Mutating a minibinder against a RelE/ParE family toxin

The starting design is a 74-residue minibinder that lays two helices against a type II toxin-antitoxin system RelE/ParE family toxin from Pseudomonadota. The target sequence may be a single domain of that protein.

Target: MKVEFHPDALAEYEDAAHYYAECQPGLEVRFIAAVEHTLQQISDAPESWRILEEDVHWHLTRVFHYAALYTIEKDYVLIIAVMH

Starting design: GPAIRARIEILRMRIYVLGLRIKLSTIKIQESKEAAERGDKEAAARIRDLRAYKADYKRRRHANKLEVRALQLQ

Backbone model:
Amino acid sequence: MKVEFHPDALAEYEDAAHYYAECQPGLEVRFIAAVEHTLQQISDAPESWRILEEDVHWHLTRVFHYAALYTIEKDYVLIIAVMH
Amino acid sequence: GPAIRARIEILRMRIYVLGLRIKLSTIKIQESKEAAERGDKEAAARIRDLRAYKADYKRRRHANKLEVRALQLQ
């Protein structure tokens, strides 16, 4: 199932990646890989992860402990937040 | 006008998502307290950080609600 981002969620994801790049070169690459792994899990099985409220699901990255919050639309997943 | 309505819609979505962030932070705090009971030595620091994030989300949500109120009075 394809994954789309709300503009605010995408901005937040980009801001987090920039933060990690400033902390240490290469750390942003590991952060992006962790988030992309989580997004792949969501894409593969969108209904499998915990519900936070009504139709909003959430799933954590394995490292960095970020949460991706999302809704399941007709033919795509909408990421509505990427939060620590 | 259409610009004001568009701004209100953006802010309402942000208010809603900040509400979800607050709720999730509360869940993460509770799960960290349970981890502390099981001997997780890092749980106290994590709870402290989560409380700071939650407080920030509350401040941002409140500020956005005030802006919506001000825009609606125009």
């Amino acid at each position: 199932m394809k994954v789309e981002f709300h503009p605010d969620a995408l901005a937040e994801y980009e801001d987090a990646a920039h933060y990690y790049a400033e902390c240490q070169p290469g750390l942003e690459v590991r952060f992006i890989a962790a988030v992309e792994h989580t997004l792949q899990q969501i894409s593969d099985a969108p209904e499998s992860w915990r519900i936070l409220e009504e139709d909003v699901h959430w799933h954590l990255t394995r490292v960095f402990h970020y949460a991706a919050l999302y809704t399941i639309e007709k033919d795509y997943v909408l990421i509505i937040a990427v939060m620590h | 006008g259409p610009a004001i309505r568009a701004r209100i819609e953006i802010l309402r979505m942000r208010i809603y998502v900040l509400g979800l962030r607050i709720k999730l932070s509360t869940i993460k705090i509770q799960e960290s307290k349970e981890a502390a009971e099981r001997g997780d030595k890092e749980a106290a620091a994590r709870i402290r950080d989560l409380r700071a994030y939650k407080a920030d989300y509350k401040r941002r949500r409140h500020a956005n609600k005030l802006e919506v109120r001000a825009l609606q009075l125009q």

The binder's first helix makes most of the contacts. Its L20 and L24 rest on a largely nonpolar patch that includes the target's L52, V56, W58 and M83, while its R14, R21, K23 and E31 pair with the target's D8, E12, E53 and R50, respectively. From the second helix, Y53 and Y57 reach the target's H84 and M83. All structures and binding changes here are computed by a model, not measured. Each mutant is built on the working design, the best so far, and compared with it.

Y to F at position 53 is predicted to leave binding about the same. The ring still lies against the target's H84, but without its hydroxyl it cannot hydrogen bond there. Elsewhere, binder R21 gains a hydrogen bond to the backbone of target V82, and binder M13 leaves target H6. These changes may offset one another, and the tyrosine stays.

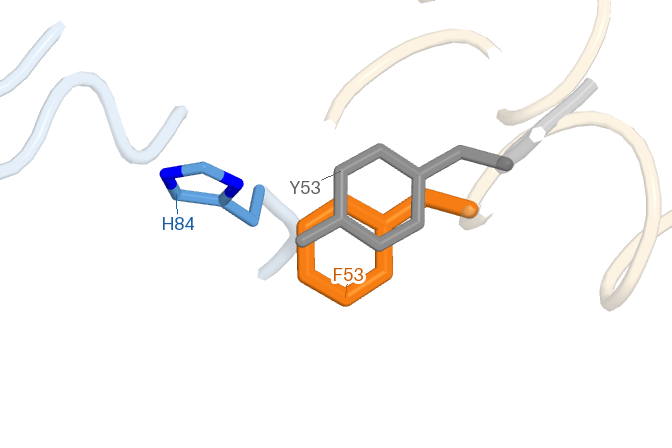
Y to F at binder position 53 beside target H84, with the old side chain gray, the new one orange and target residues blue. Each close-up shows one of several predicted models, with close polar atoms joined by dashes; a bond that most other predictions lack is treated as absent in the text.

With L to N at position 20, predicted affinity is far lower. The leucine nestles against the target's L52, E53 and V56, whereas the mutant cannot be placed reliably. A polar amide is probably a poor substitute on this greasy surface.

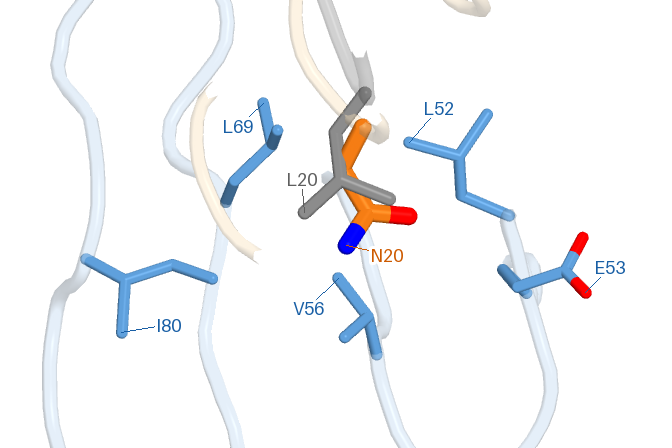
L to N at position 20, with target L52, E53, V56, L69 and I80.

R to Q at position 21 is predicted to boost binding greatly. The arginine forms a salt bridge with the target's E12 and touches M83. Glutamine hydrogen bonds to E12 instead, keeps M83 and adds A81, although binder M13 loses touch with target H6. A shorter, neutral side chain may fit better where polar and nonpolar surfaces meet. This mutant becomes the working design.

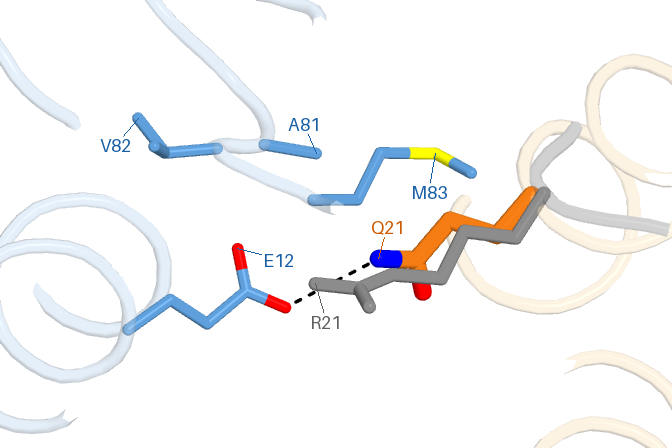
R to Q at position 21, with target E12, A81, V82 and M83.

The mutant with R to M at position 14 is predicted to bind much worse. Arginine pairs with the target's D8, while methionine finds no lasting partner. The positive charge seems to be what this helical part of the target calls for.

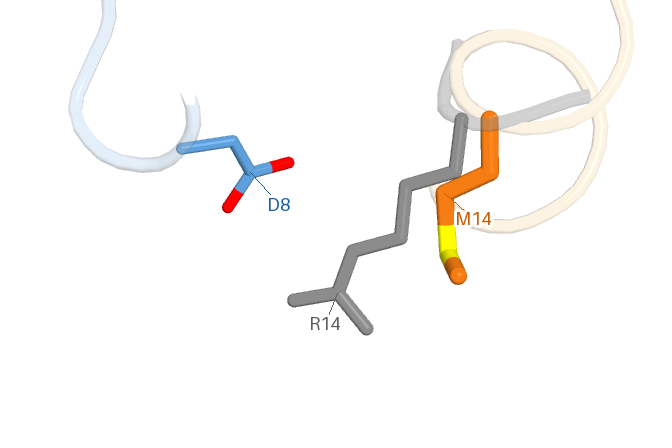
R to M at position 14, with target D8.

Y to L at position 53 is predicted to be very damaging. Leucine still touches the target's H84 but gives up the tyrosine's hydrogen bond. Phenylalanine also lacked that bond and was tolerated, so the likelier cause is the loss of a flat aromatic ring against the histidine.

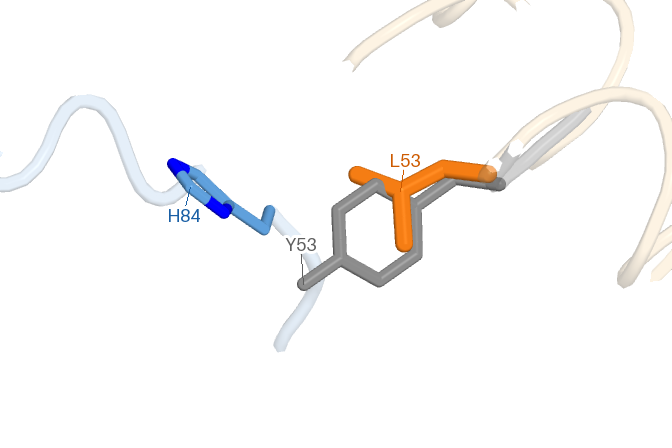
Y to L at position 53, with target H84.

For L to A at position 24, predicted binding is stronger. Alanine keeps the leucine's contacts with the target's L52, W58 and M83 and gives up L69, while binder K28 now lies against W58. The smaller side chain may let the helix settle more comfortably on the patch. The mutation joins Q21 in the working design.

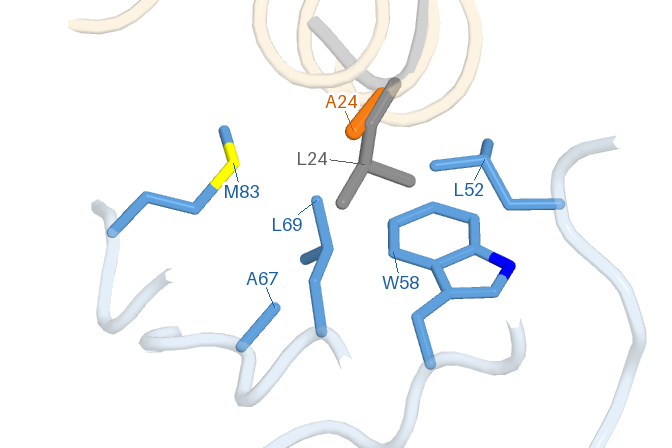
L to A at position 24, with target L52, W58, A67, L69 and M83.

Y to D at position 57 is predicted to diminish binding. The tyrosine covers the target's M83, but aspartate makes no persistent contact, and the hydrogen bond from binder Q21 to target E12 disappears too. A short, charged side chain has little to offer a methionine.

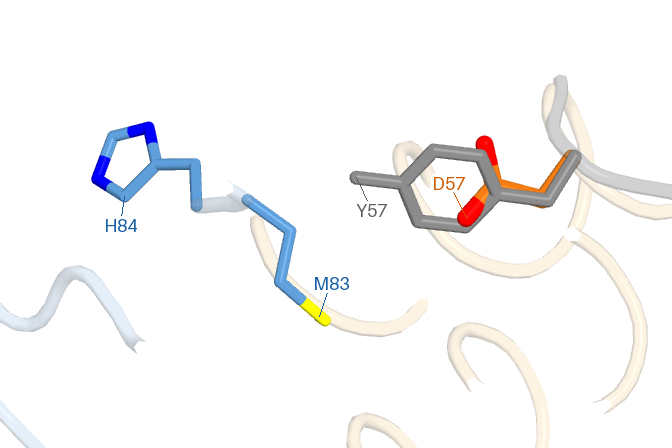
Y to D at position 57, with target M83 and H84.

Y to L at position 53, now in the design carrying A24, gives far weaker predicted binding. Here the tyrosine touches the target's H84 without a hydrogen bond, yet replacing it leaves the model with no dependable binding arrangement. This again points to the ring as the useful part.

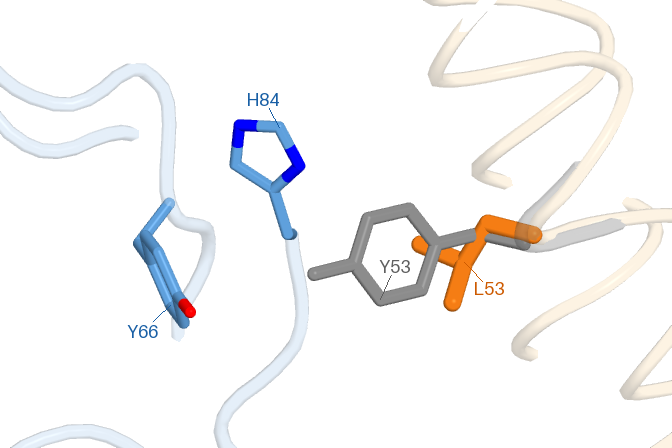
Y to L at position 53, with the mutant laid onto the earlier design's pose beside target Y66 and H84.

After Q to H at position 21, predicted affinity drops sharply. Glutamine bonds to the target's E12 while fitting against A81 and M83, and with histidine the binder's placement becomes uncertain. Histidine can also hydrogen bond, but its rigid ring may be unable to satisfy these neighbors together.

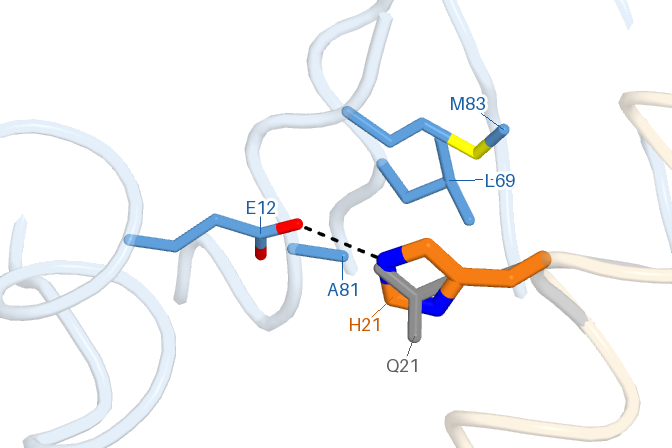
Q to H at position 21, with target E12, L69, A81 and M83.

The mutant with K to Y at position 28 is predicted to bind worse. Lysine runs along the target's W58 and hydrogen bonds to the backbone of H65 and H84. Tyrosine trades these for contact with L60 and a hydrogen bond to H65. A flexible chain ending in an amine appears better suited to linking those backbone groups.

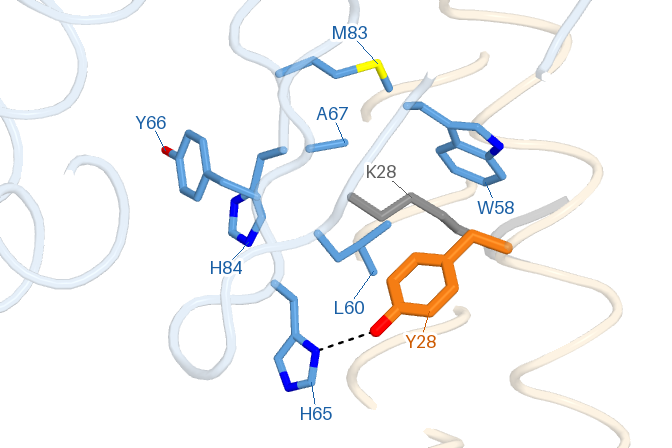
K to Y at position 28, with target W58, L60, H65 and H84 among the residues drawn.

Y to F at position 53, made this time alongside Q21 and A24, is predicted to be advantageous. Both rings rest on the target's H84, and binder Y16 gains a hydrogen bond to target E54. Unlike in the starting design, the hydroxyl at position 53 has no hydrogen bond to lose, which may explain the different result. F53 is carried forward, a reminder that a mutation's effect can depend on its background.

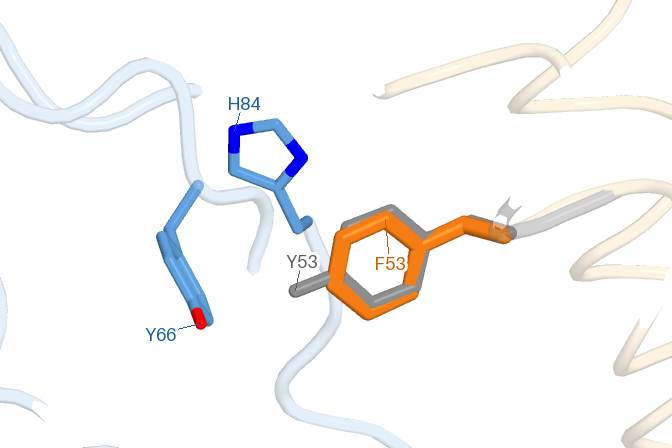
Y to F at position 53, with target Y66 and H84.

With Y to F at position 16, predicted binding is weaker. Removing this hydroxyl removes the hydrogen bond to the target's E54, and the phenylalanine only grazes V56. At this acidic loop, the polar tip seems to be the tyrosine's main contribution.

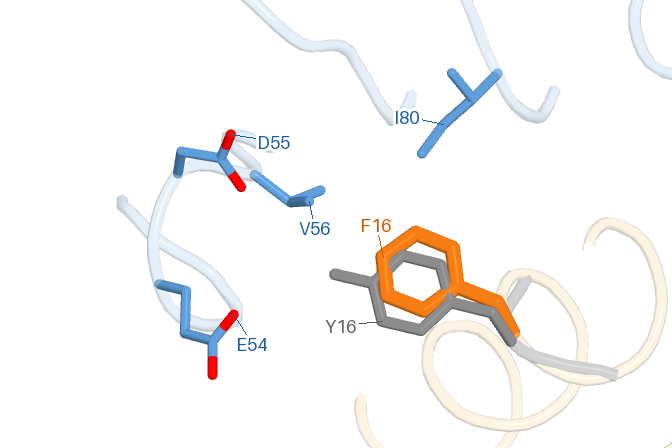
Y to F at position 16, with target E54, D55, V56 and I80.

E to Q at position 31 is predicted to diminish binding severely. Glutamate forms a salt bridge with the target's R50, and the glutamine mutant has no convincing docked position. Since the two side chains are nearly the same shape, the negative charge is probably what matters.

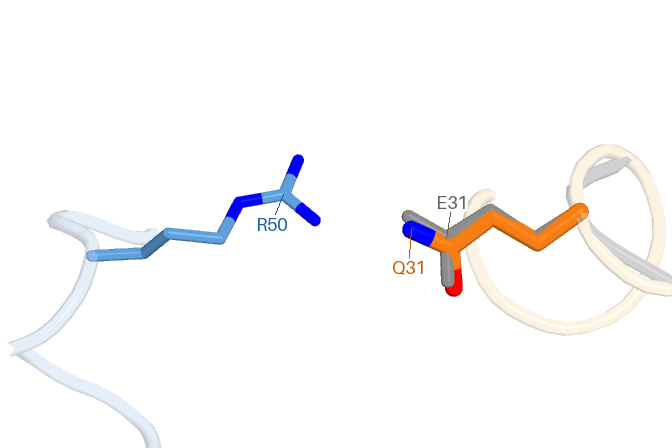
E to Q at position 31, with the mutant laid onto the earlier design's pose beside target R50.

Predicted affinity is much lower with K to L at position 23. The lysine lies against the target's L52, hydrogen bonds to its backbone and forms a salt bridge with E53. Leucine could supply only the nonpolar part of that arrangement, and the model cannot settle on a placement for it.

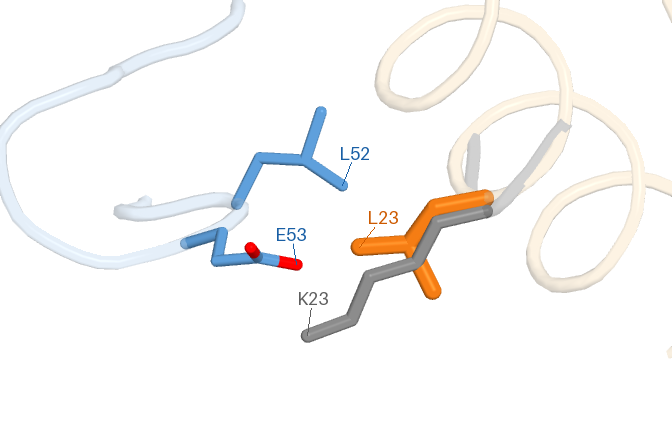
K to L at position 23, with the mutant laid onto the earlier design's pose beside target L52 and E53.

Y to M at position 57 is predicted to be highly damaging. Methionine fails to maintain the tyrosine's contact with the target's M83, and binder Y16 loses its bond to target E54. Taken with the aspartate mutant, this suggests that a broad ring is useful here and nonpolar character alone is not enough.

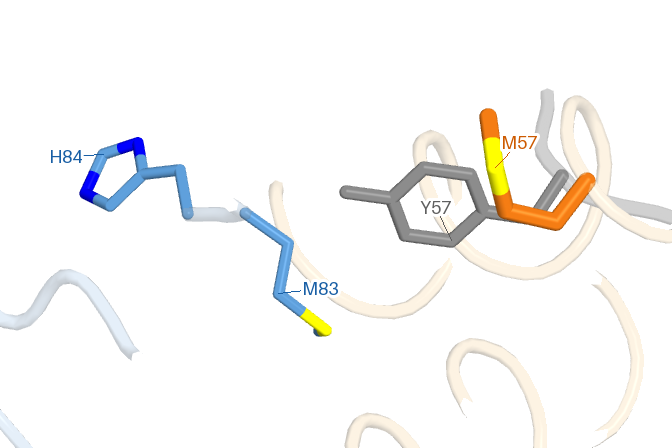
Y to M at position 57, with target M83 and H84.

The mutant with E to K at position 31 is predicted to bind far worse. The salt bridge to the target's R50 is gone and the binder adopts a different pose, in which the lysine pairs with target E4 and touches Y76. Repulsion from R50 may disfavor the original arrangement, and the new salt bridge does not appear to compensate.

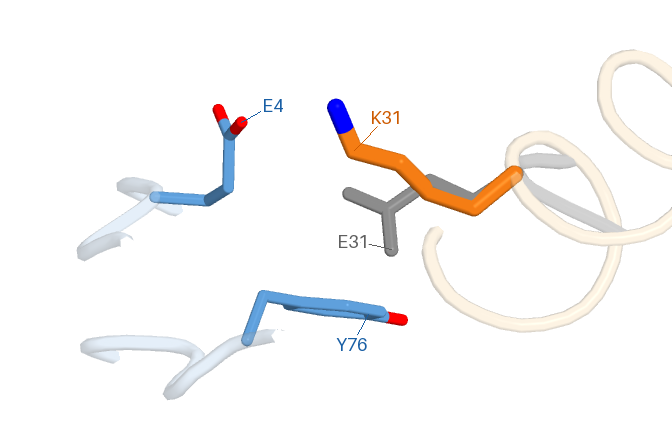
E to K at position 31, with the old binder laid onto the new pose beside target E4 and Y76.

R to Y at position 46, in the second helix, lowers predicted affinity. Either side chain rests against the target's H65. Binder K23 gains contact with target E53 and binder K28 with target L60, while the bond from binder Y16 to target E54 is lost. That loss may contribute, but the contacts do not clearly explain the result.

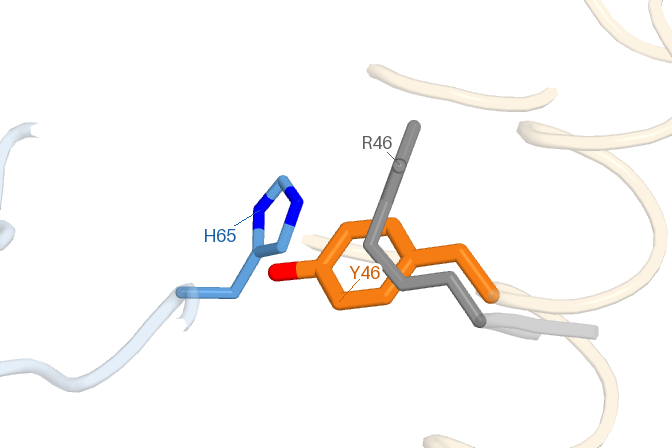
R to Y at position 46, with target H65.

For K to N at position 23, predicted binding is much weaker. Asparagine still touches the target's L52 but loses the backbone hydrogen bond and the salt bridge to E53, and binder Y16 again parts from target E54. As neither leucine nor asparagine can stand in, the position seems to need lysine's reach and positive charge.

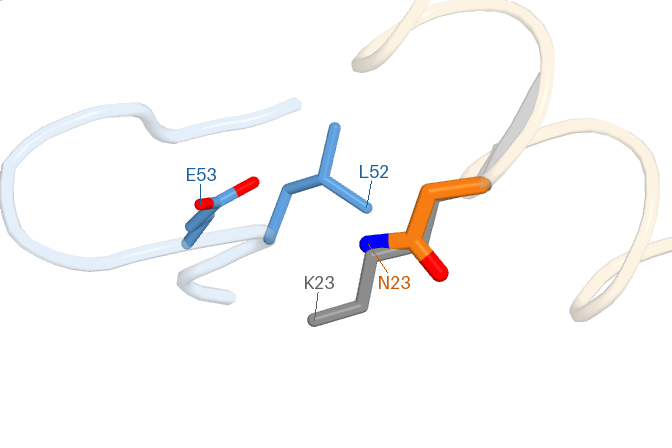
K to N at position 23, with target L52 and E53.

The best design overall carries R to Q at position 21, L to A at position 24 and Y to F at position 53. It is predicted to bind far better than the starting design, and its interface is modelled with confidence.

Final design: GPAIRARIEILRMRIYVLGLQIKASTIKIQESKEAAERGDKEAAARIRDLRAFKADYKRRRHANKLEVRALQLQ

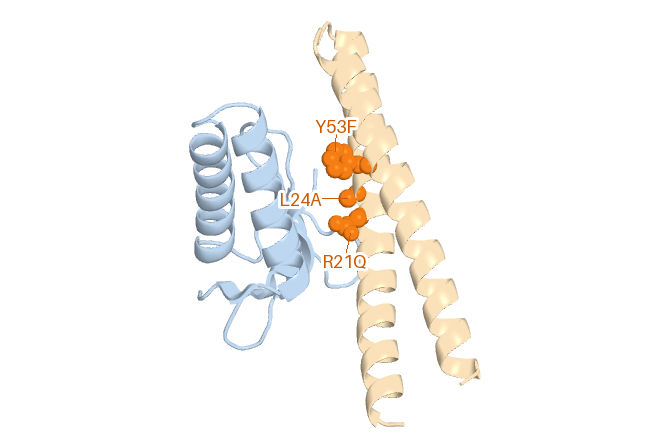
The final complex, with the target pale blue, the binder pale orange and the side chains that differ from the start as orange spheres.

Against this target, the predictions favor a first helix with a snug nonpolar center: leucine at binder position 20 against target L52 and V56, and a small alanine at 24 against L52, W58 and M83. Around that center they favor matched charges, with binder R14 facing target D8, binder K23 facing target E53 and binder E31 facing target R50. Hydrogen bonds complete the face, from binder Q21 to target E12, binder Y16 to target E54 and binder K28 to the backbone of target H65 and H84.

On the second helix, the predictions favor aromatic rings over the target's C-terminal end, with phenylalanine at 53 on H84 and tyrosine at 57 on M83, and they prefer arginine to tyrosine at 46 beside H65. They argue against neutralizing or reversing the charges at binder positions 14, 23 and 31, putting a polar amide at 20, removing the hydroxyl at 16, introducing rings at 21 or 28, and giving up the rings at 53 or 57.